The target is the ATP synthase epsilon chain from Planctomycetaceae.

Target sequence: MAQEFRLLLVTPETTLLDQSIQSLRCTLFDGQIGILPGRMPMVGRLGYGELAFRSEGGVEVSYFVDGGFLQVQGDVISVLTEQAIPLSELSAADAEKLLAEALARPAIGDEQCNARERDQSRARAMLMLSDQK

Starting minibinder sequence: RTDEEYLEHIENTLKLYGQPLEIILAQLRRAIEAGDSKERVQAIRDTYELAQVWEAKWIKMYKETLKKVQ

Computed backbone of the complex, before any changes:
């Protein structure tokens, strides 16, 4: 008998999702991972990219997540992120604008350069996902 | 959304964080004992540092919101 997870998708503003799911895959900082029942407890650092899960009805749902981390403990998956955007609401035009702004921004020193690189990576990930629509 | 509802959101989220640092430390111990690469071990340490930063952020949000409720 297949076991389900409780997915909690949490941002600083609110809990966006609290629902039963069959499976989840996401982009960790060092690569993509699939989460299935019976996994040992873990915490992973989220990258910029897709969070996809199979809903209780078997439909795949995708979000863009803006970094953060994922925790798996028992049958609870907790995703803490600054922002999560449903794939249907993701805009290629918005992603292109964010990328152009990041590329145009001057950066002096390690801190500003790192921030610019993060903003570029985020915008590119948003653009890639928006092109899948 | 009232300040009380927002405080509840933060409190619920902090409960989810109740054991994340302990889980990461267990991951770190297992990776070291298994002889995993320095790169893998460092990635787990980086995750621990991020979890500390996020926890501090949420604790700060809690304290600020609590002042509004009092």

All structures and binding outcomes here are computed predictions rather than measurements.

The first mutant changes binder histidine 9 to serine and methionine 61 to tyrosine, and the modelled interaction gets weaker. On the first helix, His9 hydrogen-bonds to the backbone of target Thr11 and Thr14, whereas the short serine makes no lasting contact. On the second helix, Tyr61 only grazes target Pro12, where methionine rested. Binder Tyr6 also loses its hydrogen bond to that proline's backbone. Either mutation could be responsible.

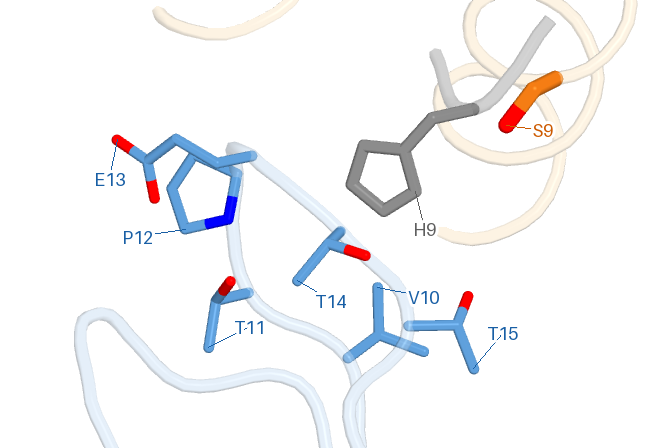
Histidine 9 to serine beside target Val10 through Thr15, with the old side chain in gray, the new one in orange and the target's residues in blue. These views use one predicted model apiece and draw its polar contacts as dashes; the text counts only contacts that most of the models share.

Changing tryptophan 58 to phenylalanine, on the second helix, leaves predicted affinity about the same. The smaller ring gives up target Thr11 but still covers Pro12 and Leu80, which suggests that these nonpolar contacts are the useful ones. The starting design remains the incumbent.

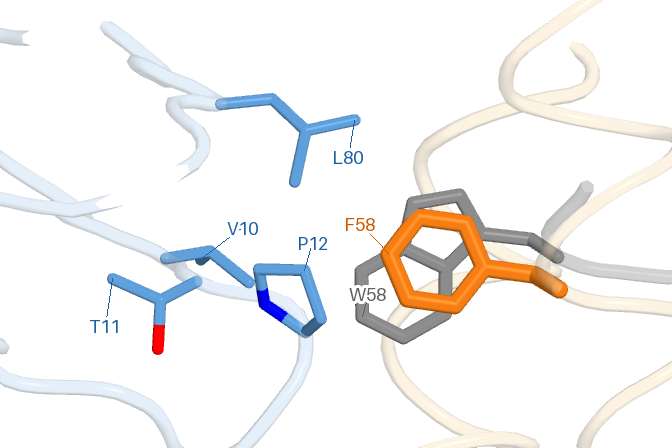
Tryptophan 58 to phenylalanine, with target Val10, Thr11, Pro12 and Leu80.

Tryptophan 54 to glutamine is disfavored by the calculation. The indole spreads across target Gly68, Phe69 and Leu80 through Glu82, while glutamine reaches only Phe69. A smaller, neutral side chain appears to surrender this surface without offering anything in exchange.

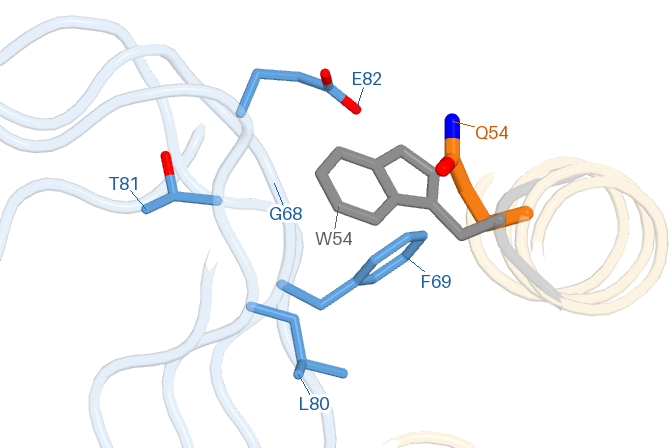
Tryptophan 54 to glutamine, with target Gly68, Phe69, Leu80, Thr81 and Glu82.

Together, arginine 1 to lysine and leucine 50 to asparagine are predicted to be harmless. At the binder's N-terminus, lysine loses arginine's hydrogen bond to the backbone of target Glu13, and the bond from binder Tyr6 goes too. Asn50 stays against target Arg45 and adds Phe69. Gains and losses may cancel, and neither mutation is kept.

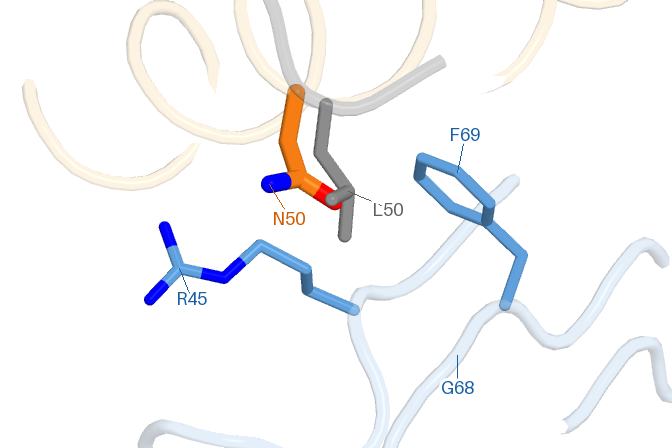
Leucine 50 to asparagine, with target Arg45, Gly68 and Phe69.

With histidine 9 to phenylalanine, predicted affinity increases. Histidine's hydrogen bonds to the target backbone disappear, but the phenyl ring lies along target Val10, Pro12, Glu13, Thr14 and Thr15. Broad nonpolar coverage of this loop and its flanking strands seems worth more than polar bonds that must compete with water. This mutant becomes the incumbent.

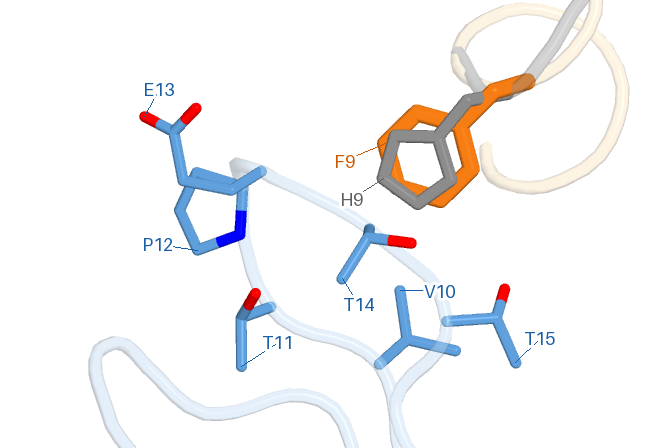
Histidine 9 to phenylalanine, with target Val10 through Thr15.

Leucine 16 to histidine, on the first helix, makes no appreciable difference to the modelled interaction. Both side chains rest against target Leu8, so the contact apparently tolerates some polarity. The incumbent keeps its leucine.

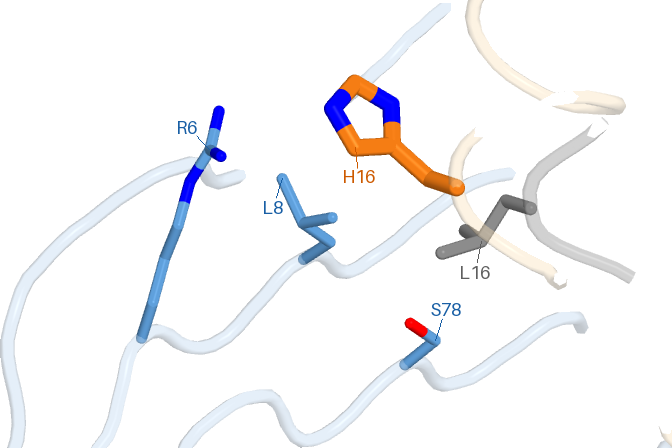
Leucine 16 to histidine, with target Arg6, Leu8 and Ser78.

Pairing leucine 16 to alanine with lysine 57 to tyrosine makes the modelled interaction much weaker. Alanine barely reaches target Leu8. Tyr57 trades lysine's salt bridge to target Glu82 for contact with Pro12, which binder Met61 no longer touches. Lost bulk and lost charge are both plausible causes, and this mutant cannot separate them.

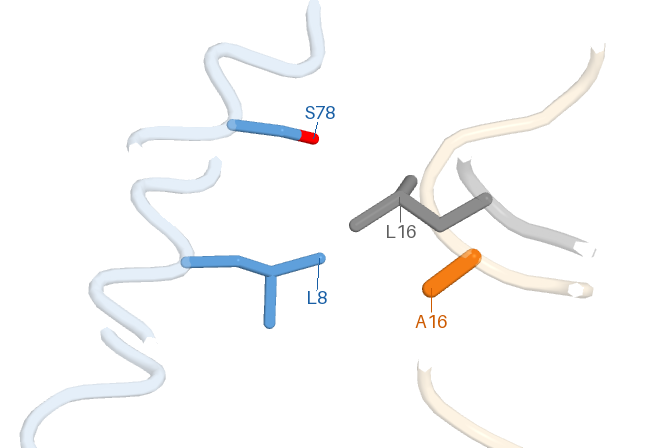
Leucine 16 to alanine, with target Leu8 and Ser78.

Predicted affinity decreases when phenylalanine 9 to histidine accompanies threonine 47 to asparagine. His9 recovers hydrogen bonds to the target backbone but covers less of the loop, while Asn47 largely slips off target Arg45 and Phe69. The earlier comparison at position 9 already favors phenylalanine, so the asparagine's share is unclear.

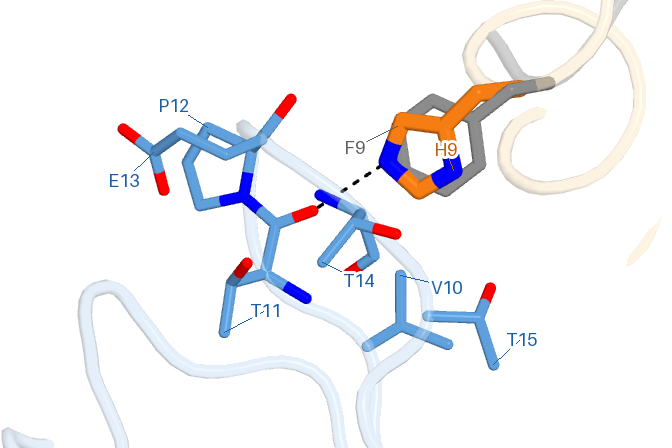
Phenylalanine 9 to histidine, with target Val10 through Thr15.

Arginine 40 to valine plus lysine 57 to leucine is strongly disfavored by the calculation. These second-helix residues form salt bridges, Arg40 with target Asp30 and Lys57 with target Glu82, and neither replacement holds any contact. Charge pairing probably matters, although the two bridges cannot be weighed separately.

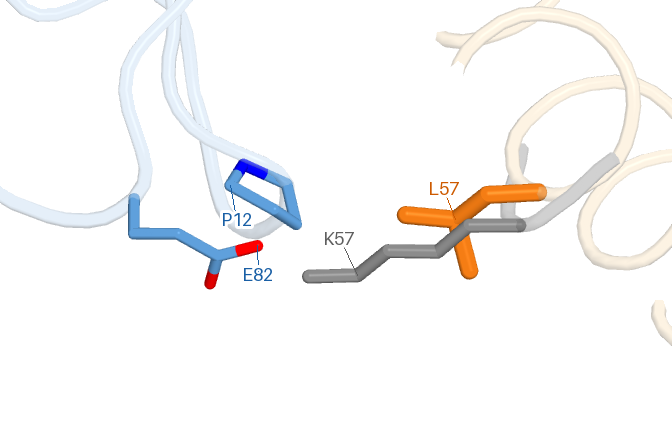
Lysine 57 to leucine, with target Pro12 and Glu82.

Tyrosine 6 to glutamate is predicted to be very harmful. Tyrosine hydrogen-bonds to the backbone of target Pro12, and glutamate finds no stable partner. A carboxylate cannot donate a hydrogen bond to a backbone carbonyl, and it may also be repelled by nearby target Glu13.

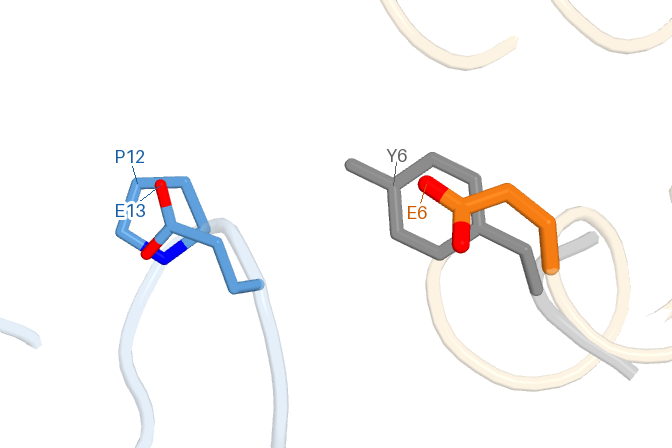
Tyrosine 6 to glutamate, with target Pro12 and Glu13.

For glutamine 27 to valine combined with arginine 40 to valine, predicted affinity decreases sharply. In the incumbent, Gln27 lies against target Met42 and hydrogen-bonds to the backbone of Val43, while Arg40 pairs with target Asp30. Valine's side chain can make neither polar interaction. The mutant cannot be placed reliably on the target, so its contacts are unknown.

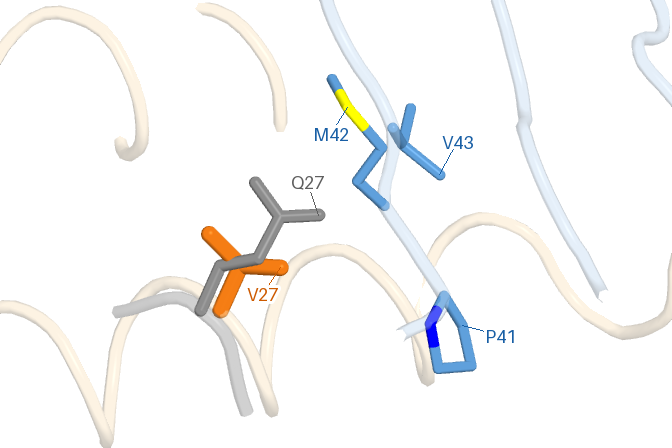
Glutamine 27 to valine, laid onto the incumbent's pose, with target Pro41, Met42 and Val43.

Leucine 16 to isoleucine and arginine 30 to glutamine are jointly predicted to be harmless. Isoleucine preserves the contact with target Leu8, while Gln30 lets go of target Met40. That contact appears dispensable here, but the incumbent stands.

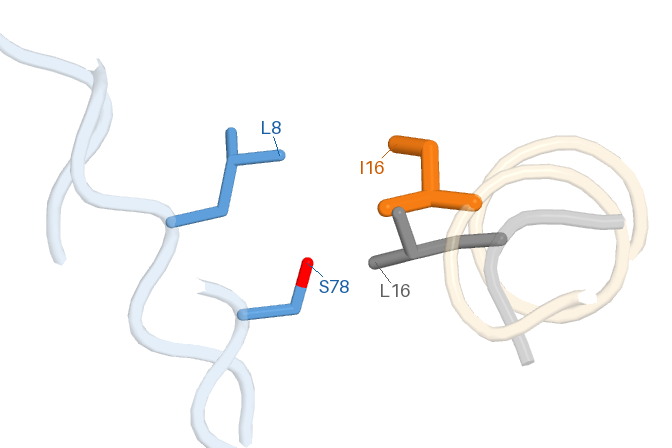
Leucine 16 to isoleucine, with target Leu8 and Ser78.

The modelled interaction is essentially unchanged by tyrosine 17 to glutamate. The first-helix tyrosine touches target Phe69 and Leu80 and hydrogen-bonds to the backbone of Ser78. Glu17 retains Leu80, and its own backbone bonds to target Gln71. This may compensate, though the contacts do not fully explain why losing the ring costs so little. Tyr17 stays.

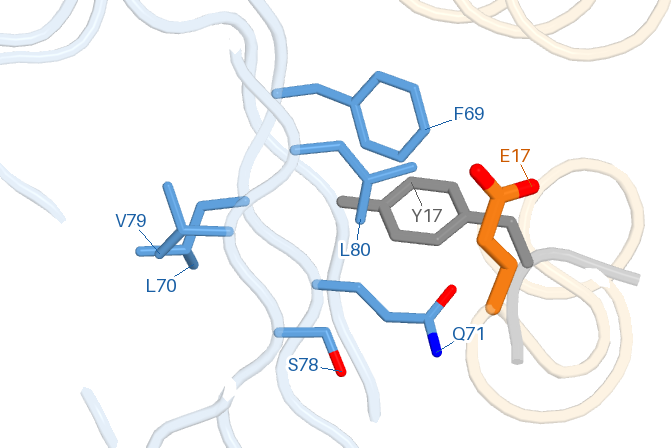
Tyrosine 17 to glutamate, with target Phe69 through Gln71 and Ser78 through Leu80.

Glutamine 27 to tyrosine makes the modelled interaction far weaker. Tyrosine still touches target Met42, but hydrogen-bonds to the backbone of Pro41 instead of Val43. As the only mutation, it suggests that this site depends on the size and geometry of glutamine's amide, and that another hydrogen bond is no substitute.

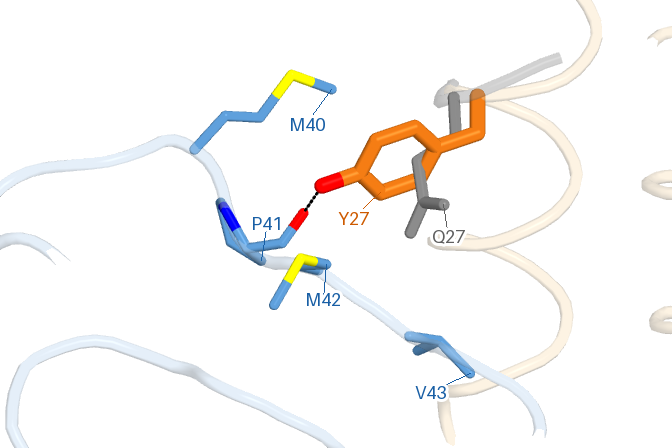
Glutamine 27 to tyrosine, with target Met40 through Val43.

The calculation heavily disfavors isoleucine 23 to arginine together with aspartate 46 to arginine. Ile23, on the first helix, nestles among target Pro41, Met42, Val43 and Gln71. Arginine gains hydrogen bonds to target Gln71 and Gln73 but abandons Pro41 and Met42. On the second helix, Arg46 brings a positive charge close to target Arg45. Poorer hydrophobic fit and repulsion could both contribute.

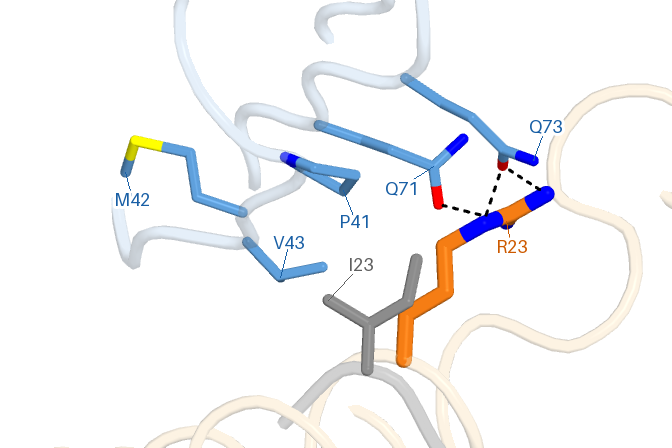
Isoleucine 23 to arginine, with target Pro41, Met42, Val43, Gln71 and Gln73.

Arginine 30 to lysine with methionine 61 to phenylalanine is predicted to be harmful. Lys30 only brushes target Met40, while Phe61 keeps methionine's contact with target Pro12. Since losing Met40 was tolerated earlier, suspicion falls on the rigid ring at 61, but the contacts do not settle it.

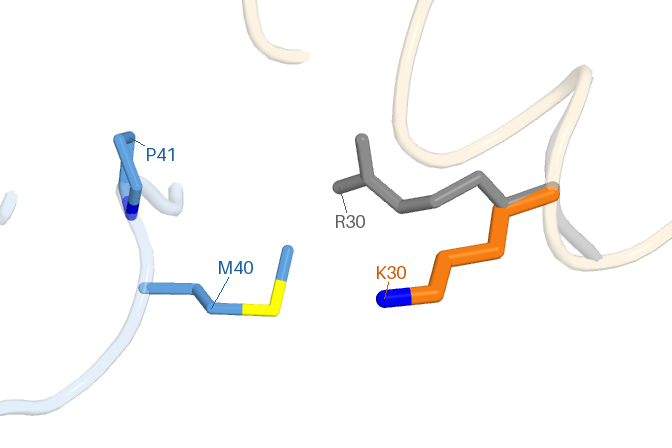
Arginine 30 to lysine, with target Met40 and Pro41.

Alanine 43 to threonine, on the second helix, leaves predicted affinity roughly level. Threonine reaches target Asp30, which alanine does not, but this small added contact seems to contribute little and is not retained.

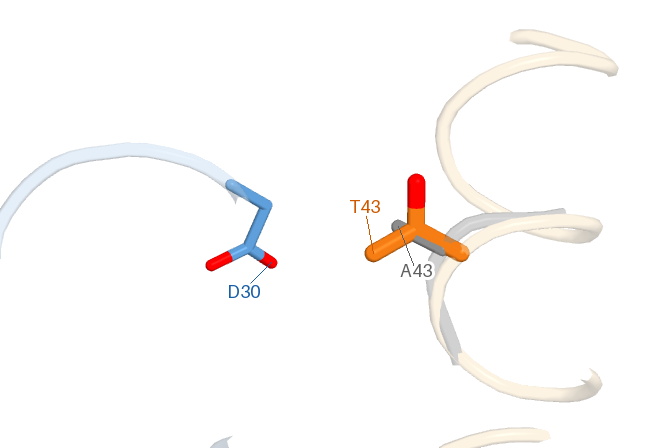
Alanine 43 to threonine, with target Asp30.

With proline 20 to valine and tryptophan 54 to arginine, the modelled interaction gets much stronger. Proline only skims target Val43 and Gln71, whereas valine settles against both and hydrogen-bonds to Gln71 through its backbone. Removing proline also restores a backbone NH and may steady the first helix. Arg54 covers less surface than tryptophan but keeps target Phe69 and forms a salt bridge with Glu82, which glutamine at this position could not. Neither mutation is tested alone, so the gain belongs to the pair, and both enter the incumbent.

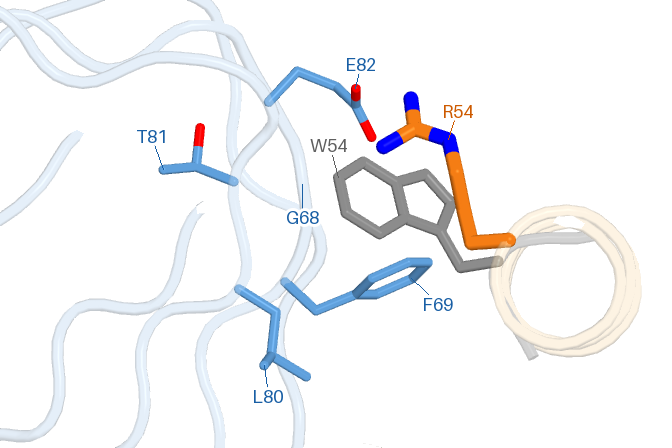
Tryptophan 54 to arginine, with target Gly68, Phe69, Leu80, Thr81 and Glu82.

The best design overall carries Phe9, Val20 and Arg54. Its predicted affinity is far higher than the starting design's, and its interface is modelled with confidence.

Final sequence: RTDEEYLEFIENTLKLYGQVLEIILAQLRRAIEAGDSKERVQAIRDTYELAQVREAKWIKMYKETLKKVQ

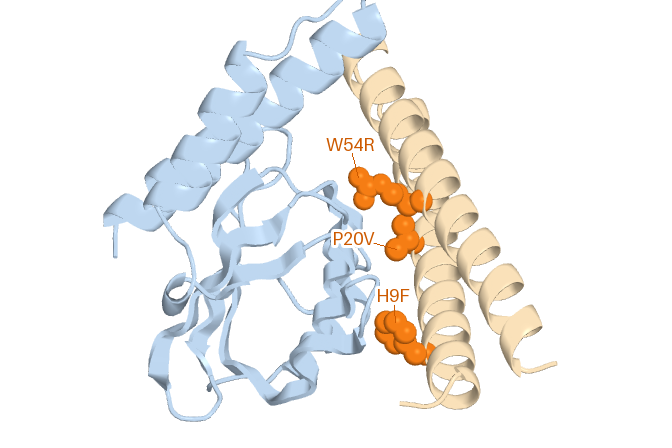
The final complex, with the target in pale blue, the binder in pale orange and the side chains that differ from the start as orange spheres.

The predictions favor a binder that covers the target's nonpolar patches and adds a few precisely placed polar groups. Around target Pro12, they favor phenylalanine at binder position 9, the hydrogen-bonding tyrosine at 6 and an aromatic ring at 58. Methionine is the safer choice at 61, since both mutants with a ring there fare worse, albeit with other mutations present.

Along target Pro41 through Val43, the favored arrangement has compact hydrophobic residues at binder positions 20, 23 and 24, with Gln27 bonding to the target backbone. Near target Phe69 and Glu82, the best model uses Arg54 for both nonpolar contact and charge pairing. Binder Lys57 supplies the Glu82 bridge in earlier models, and it and Arg40 are worth retaining, because every mutant lacking either is strongly disfavored, though none isolates them.

The calculation allows more freedom at binder positions 1, 17, 30, 43 and 50, and at 16 with side chains of about leucine's size. It clearly disfavors glutamate at 6, tyrosine at 27 and glutamine at 54. On evidence from paired mutations only, it also argues against very small residues at 9 or 16, arginine at 23, and a positive charge facing target Arg45.